Mutating a minibinder against an Anoxybacillus arginase family protein

The target was an arginase family protein from Anoxybacillus ayderensis: MKTEMKNRKFFIAIYIDFEEVKQSIDNNLPTYLTVDCDVFDPSIFLGVTYSFLGRWLYQDFLNIIHNILHNVNIIAVDFVEFNSQFDFGNVSISTLTSSILDILAIVGERHG

The starting design was a minibinder of 73 residues: EELLSQDVKVDVSDERDDPLLLPVKARLDSVPVSPDDRTETKTFSEQRTYKINGKEITFSATLTDTYIYRDPQ

The two are predicted to dock like this:
Amino acid sequence: MKTEMKNRKFFIAIYIDFEEVKQSIDNNLPTYLTVDCDVFDPSIFLGVTYSFLGRWLYQDFLNIIHNILHNVNIIAVDFVEFNSQFDFGNVSISTLTSSILDILAIVGERHG
Amino acid sequence: EELLSQDVKVDVSDERDDPLLLPVKARLDSVPVSPDDRTETKTFSEQRTYKINGKEITFSATLTDTYIYRDPQ
Repeated sequence: MKTEMKNRKFFIAIYIDFEEVKQSIDNNLPTYLTVDCDVFDPSIFLGVTYSFLGRWLYQDFLNIIHNILHNVNIIAVDFVEFNSQFDFGNVSISTLTSSILDILAIVGERHG
Repeated sequence: EELLSQDVKVDVSDERDDPLLLPVKARLDSVPVSPDDRTETKTFSEQRTYKINGKEITFSATLTDTYIYRDPQ
């Protein structure tokens, strides 16, 4: 662990089972954040290739942002699985844009 | 029509003209494309104002969504 951490960026992936990832977070390491868009409920993010009911509403994501990610040294964000062909009424791209803006805000707050 | 690839370019800035540029990507896996494949581009923009360290700061995001698709044979 120590040898690998000296020369590598830490990666956080947000999937449906985020609790395991949460336990391994080191707030001081430069961190690459990956968000799988299928963690969102189709009511706010239909634009994925395979949708599943009973996923996160936006408040669930906001809770992650404000309670966990706000302390993380985020240096890059990657959103995966977005498929605009299945988006309806721009709801998915609007949710994606809101996620980006909310992450930018916590990065701006942390800056130190 | 069959989606072959999608790339979302994300441009972010703040109103202070000193953007905190966070690299952001959104994409779908791609396959090789040909000049005959159809390309569509759509743009979505939003801005939002936050209170950060006692100051109001406006962030803007523009997403340029480019996707390539092919009609089934």

The site combined an exposed target strand, A76 to V80, with a helix running from about I93 to E109 and the loops and short helical turn between them. The binder's second strand paired with the target strand through backbone hydrogen bonds. Its third and fourth strands laid side chains against the helix, while its first strand reached both the helix and target residues F82 to Q85.

All structures here were modeled and all effects on binding estimated from them, without any experimental test. Each variant was made by mutating the incumbent, the best binder design up to that point, and was compared with it.

The first variant, V10H/F44L, was a far poorer predicted binder than the starting design and was discarded. Binder V10 had touched I100 on the target helix, and F44 had covered target I93, S94 and T97. The variant could not be placed reliably on the target. A polar histidine against isoleucine or the loss of the broad phenyl ring might have been responsible, but their effects could not be separated.

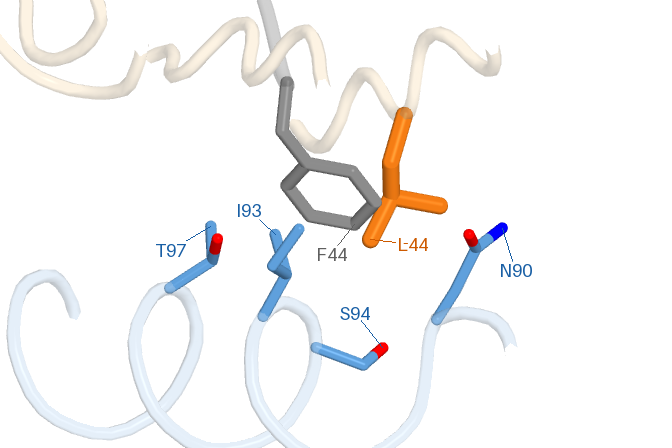
F44L beside target N90, I93, S94 and T97, with the old side chain in gray, the new one in orange and target residues in blue. Throughout, dashed lines are the polar contacts of just the one model drawn; the discussion ignores those that don't recur across predictions.

L22F/K25R left predicted binding about the same. On the binder's second strand, L22 had nestled among target I74 to V77, L104 and V107; phenylalanine kept these neighbors and also reached I103. R25 preserved the backbone bonds to target V77 and F79 and added a salt bridge to D78. The extra contacts brought no clear benefit, and the incumbent stayed.

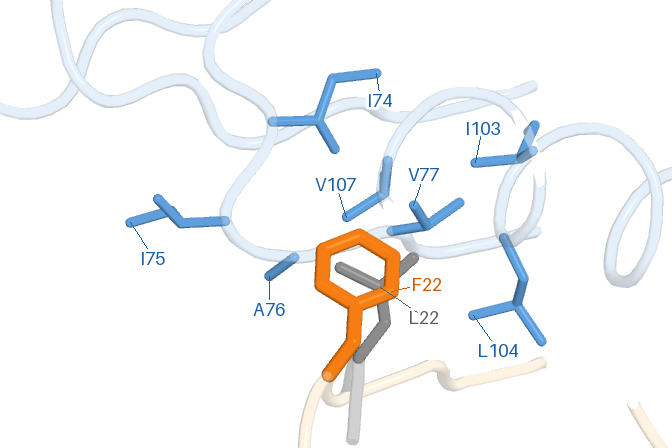
L22F among target I74 to V77, I103, L104 and V107.

With L22I/F59K, the design was again neither a better nor a poorer predicted binder, and neither mutation was kept. The beta-branched I22 touched only target V77, and binder Q6 let go of target N83 and S84. On the fourth strand, K59 lay against target L104 and A105 as phenylalanine had, presumably through its methylene groups. The contacts did not explain why the losses cost so little.

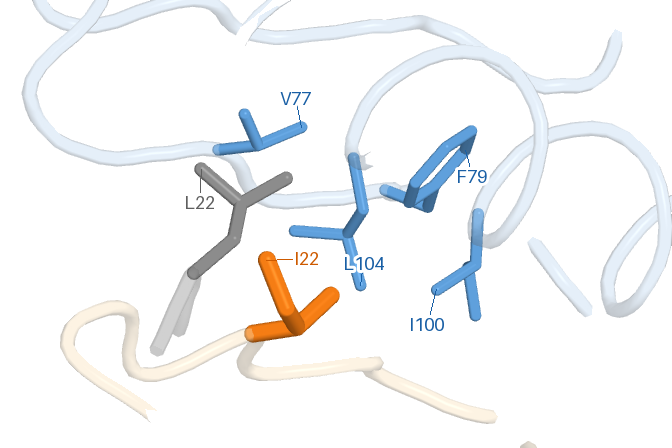
L22I near target V77, F79, I100 and L104, with the old binder superimposed on the new pose.

K25R alone made no appreciable difference to predicted binding and was not adopted. Arginine again retained the strand pairing and formed a salt bridge with target D78, while binder L3, A26 and R27 picked up contacts. An exposed ion pair often gains little over the interactions with water that it replaces, which may have applied here.

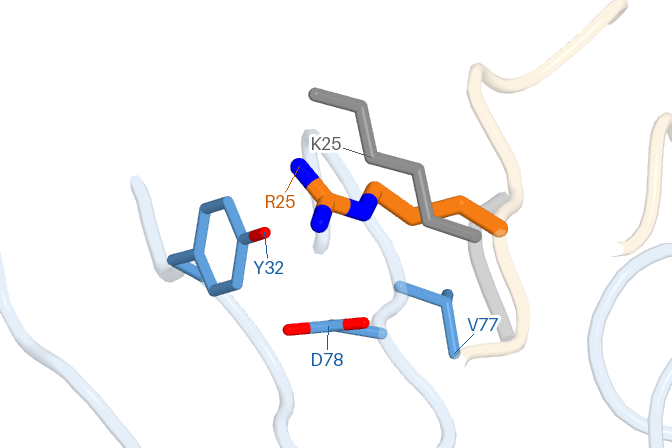
K25R with target Y32, V77 and D78.

I52W gave a much poorer predicted binder and was rejected. I52, on the third strand, had rested against target E109 at the end of the helix. With tryptophan there, no dependable model of the complex emerged, perhaps because the bulky indole did not fit.

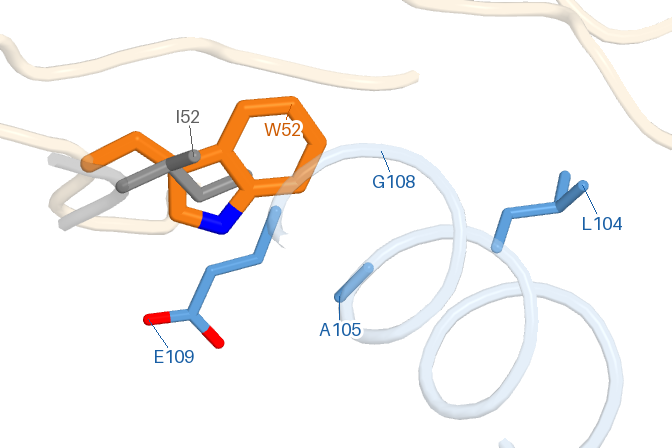
I52W next to target L104, A105, G108 and E109.

K25R/E46M was a better predicted binder and became the incumbent. On the third strand, E46 had touched only target L101, whereas methionine extended across S94, T97, S98 and L101. R25 kept the backbone bonds that lysine had made. Because K25R alone had been neutral, the gain probably came from M46, although it was never tested by itself. A flexible, uncharged chain can follow a helix surface without the penalty of burying a carboxylate.

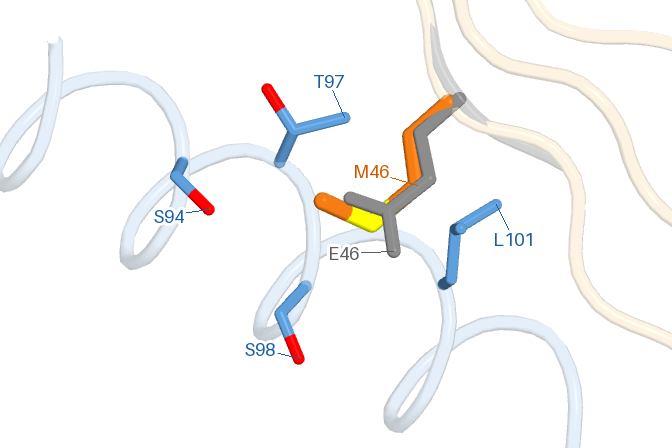
E46M against target S94, T97, S98 and L101.

Next came K42R/N53K, a better predicted binder again, and both mutations were carried forward. K42 on the third strand had made no lasting contact, but arginine formed a salt bridge with target D87, lay against I93, and hydrogen bonded to N90 and the backbone of G89. A guanidinium group is well suited to engaging several acceptors in a loop. In a binder loop, K53 hydrogen bonded to target E109, as N53 had, and added packing against E109 and G112. Either mutation, or both, could have supplied the improvement.

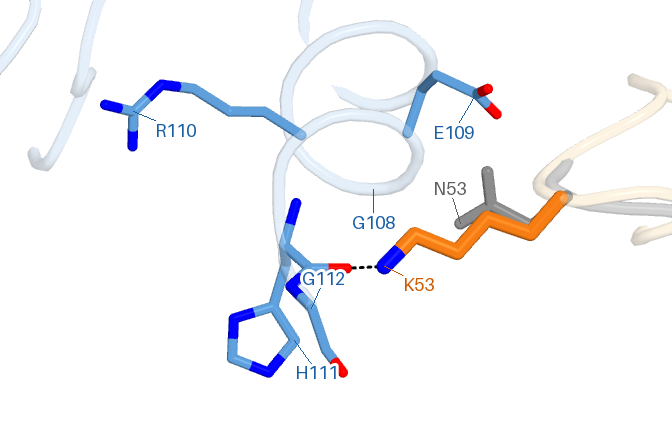
N53K alongside target G108 to G112.

F44H produced a poorer predicted binder, so phenylalanine stayed. Histidine still met target I93, S94 and T97 and even hydrogen bonded to S94, but it no longer reached N90. The neighboring binder R42 also lost its packing against target D87 and I93 and its bond to G89. The larger, nonpolar ring may have both covered this patch better and helped to position the arginine.

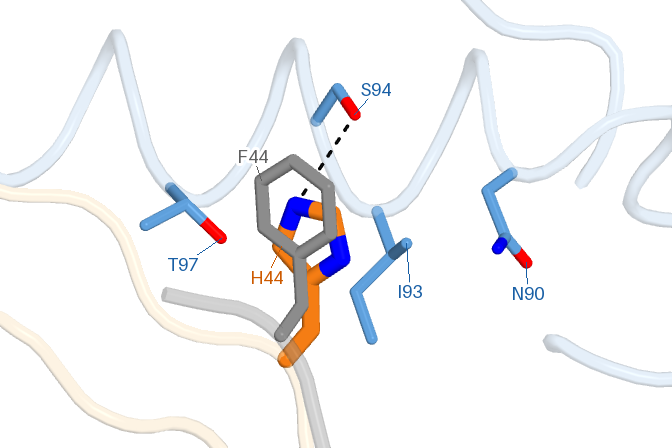
F44H facing target N90, I93, S94 and T97.

The Q6K/L22S variant was also a poorer predicted binder and was set aside. On the first strand, Q6 had hydrogen bonded to target F82 and S84, whereas lysine merely touched N83. Serine at position 22 gave up all steady contact with the hydrophobic patch between the target's strand and helix. Both losses were plausible causes.

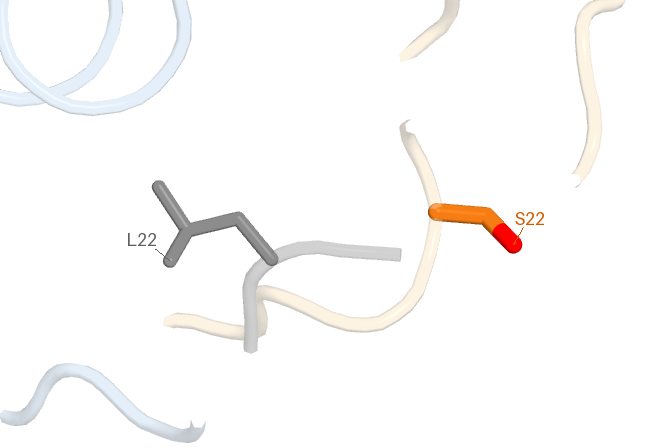
L22S with the old binder superimposed on the new pose and no target residue near enough to be drawn.

R48L made the design a far poorer predicted binder, and the incumbent stood. From the third strand, R48 had formed a hydrogen bond with target S98 and a salt bridge with D102. Leucine could supply neither, and no trustworthy bound arrangement was found. This polar patch on the helix appeared to need a complementary partner.

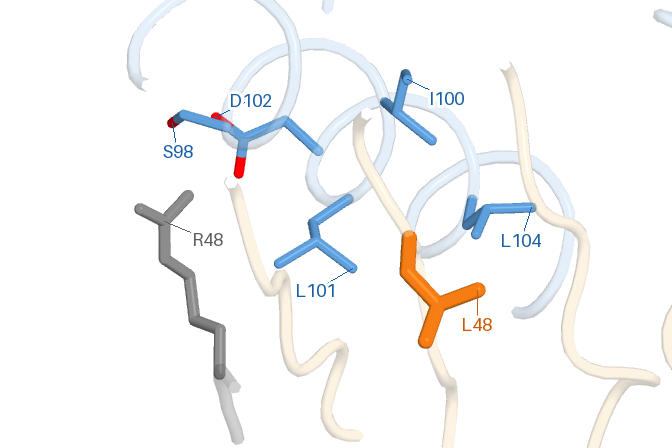
R48L near target S98, L101 and D102, with the variant superimposed on the earlier design's pose.

R48M/D65S likewise yielded a much poorer predicted binder and was dropped. Methionine offered much of arginine's reach without its charge, while the fourth strand lost an aspartate that had hydrogen bonded to target S84 and touched I93. The complex was too uncertain for new contacts to be assigned. Loss of R48 may have been sufficient, leaving the effect of D65S unknown.

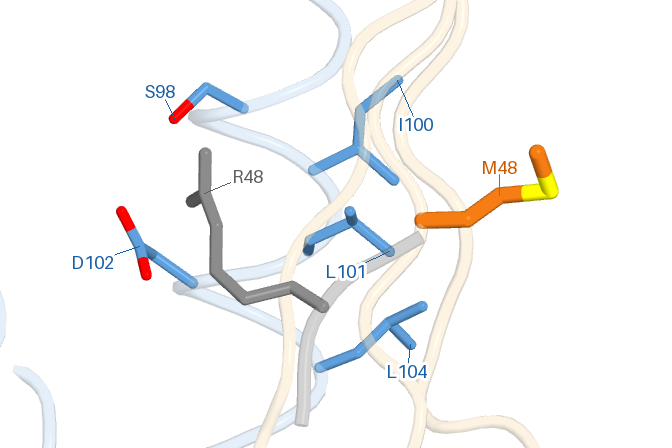
R48M near target S98, L101 and D102, with the variant overlaid on the earlier design's pose.

R25N/L63E was a poorer predicted binder and did not replace the incumbent. N25 kept the backbone bond to target F79 but lost the one to V77 and the salt bridge to D78. On the fourth strand, L63 had packed against target I93, L96, T97 and I100; glutamate still touched I93 and L96 and hydrogen bonded to T97, but lost I100. A charge in such nonpolar surroundings was probably costly, although the reduced strand pairing could also have mattered.

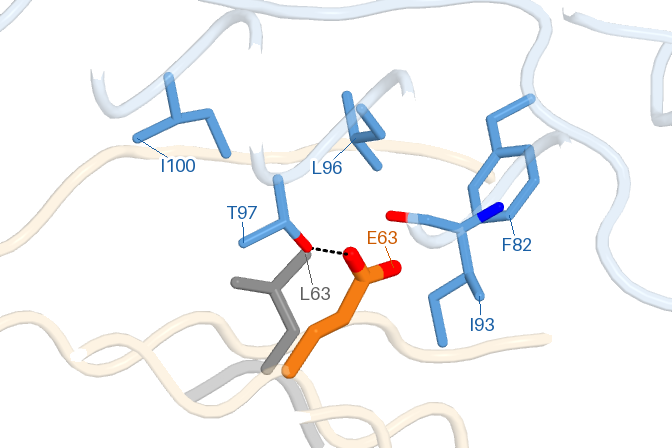
L63E among target F82, I93, L96, T97 and I100.

P23R resulted in a better predicted binder, which became the incumbent. Proline, which has no backbone NH to donate, had touched target A76 and paired only with V77. Arginine made backbone bonds to both V77 and F79, so the benefit plausibly lay in the main chain more than in the charge. The second strand also seemed to shift along the target: binder L20 gained target I74 and I75, while L22 left I75 and L104. Elsewhere, binder D14 reached target L104 and V10 left target I100.

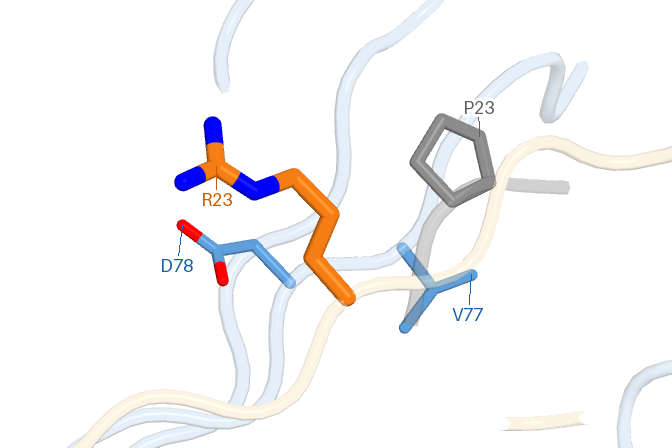
P23R by target V77 and D78, with the old binder superimposed on the new pose.

L21P/F59L proved a poorer predicted binder and was discarded. L21, on the second strand, had made backbone bonds to target I75 and V77. Proline kept the V77 bond and the packing against A76 but lost the I75 bond, consistent with its missing NH. L59 still touched target L104 and A105. The contacts thus pointed toward the proline, without excluding a cost from the smaller side chain at 59.

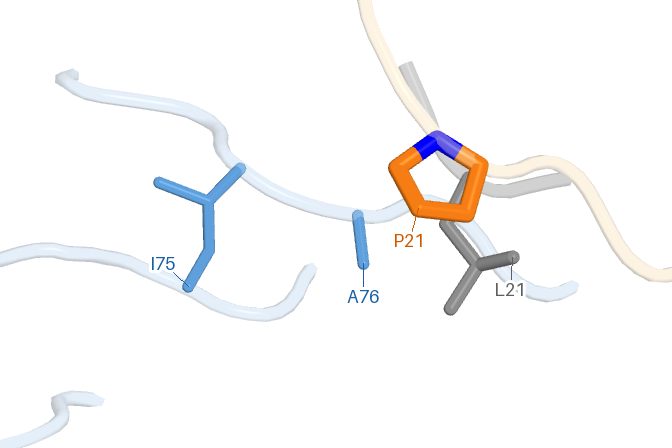
L21P beside target I75 and A76.

L21N, too, gave a poorer predicted binder, and leucine was retained. Asparagine only grazed target I75, having lost the backbone pairing and the contact with A76. An available NH was evidently not enough. Both asparagine and proline favor strands less than leucine does, so this end of the binder strand may have frayed.

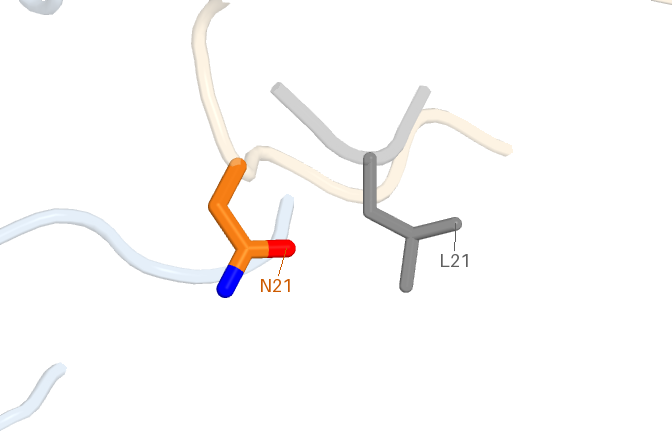
L21N with the old binder overlaid on the new pose and no target residue close enough to appear.

R48Y was a far poorer predicted binder and was rejected. Tyrosine preserved the hydrogen bond to target S98 and packed against S98 and L101, but could not form the salt bridge with D102. Some contacts with target Q85 and L104 changed as well. Since every replacement at position 48 had removed the charge and fared badly, the ion pair was the likeliest requirement.

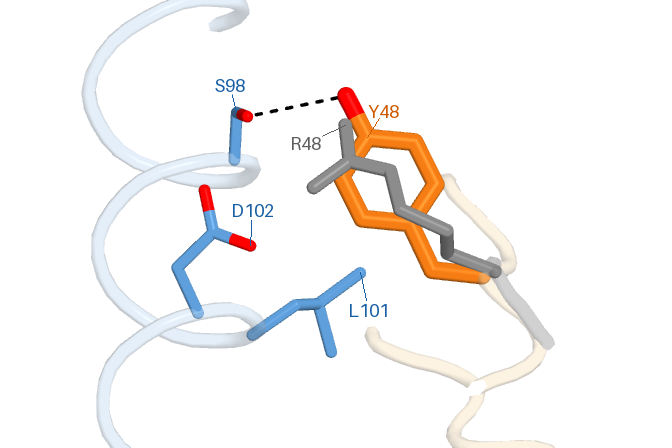
R48Y against target S98, L101 and D102.

The best design overall was P23R/K25R/K42R/E46M/N53K, a far better predicted binder than the starting design, with a confidently modeled interface: EELLSQDVKVDVSDERDDPLLLRVRARLDSVPVSPDDRTETRTFSMQRTYKIKGKEITFSATLTDTYIYRDPQ

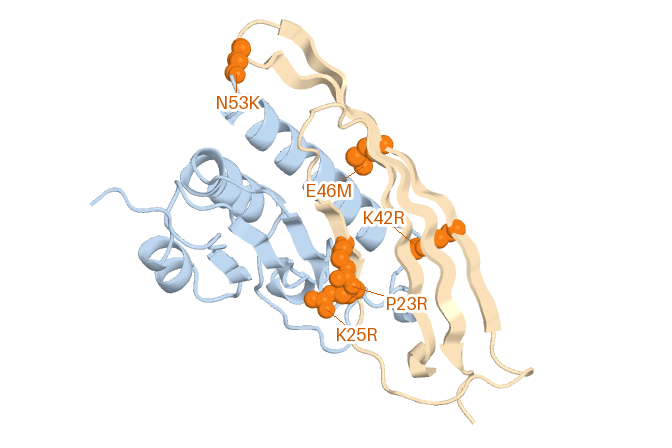
The final complex, with the target in pale blue, the binder in pale orange and the side chains that differ from the start as orange spheres.

For this target, the predictions favored a binder strand able to pair its backbone with target I75, V77 and F79, with leucine at binder position 21 and arginine in place of proline at 23. Around that pairing they favored nonpolar side chains: L20 and L22 between the target's strand and helix, and F44, M46 and probably L63 along the helix. Position 22 accepted other hydrophobic residues, and arginine at 25 offered little over lysine by itself.

The predictions also favored positive charge opposite the target's aspartates, most clearly binder R48 at D102 and, less certainly, R42 at D87, which was tested only together with K53. They disfavored uncharged replacements at 48, tryptophan at 52, histidine at 44 and asparagine at 21. On the weaker evidence of paired mutations, they also argued against proline in the pairing strand and against polar or charged side chains at positions 22 and 63, which faced the target's hydrophobic surface.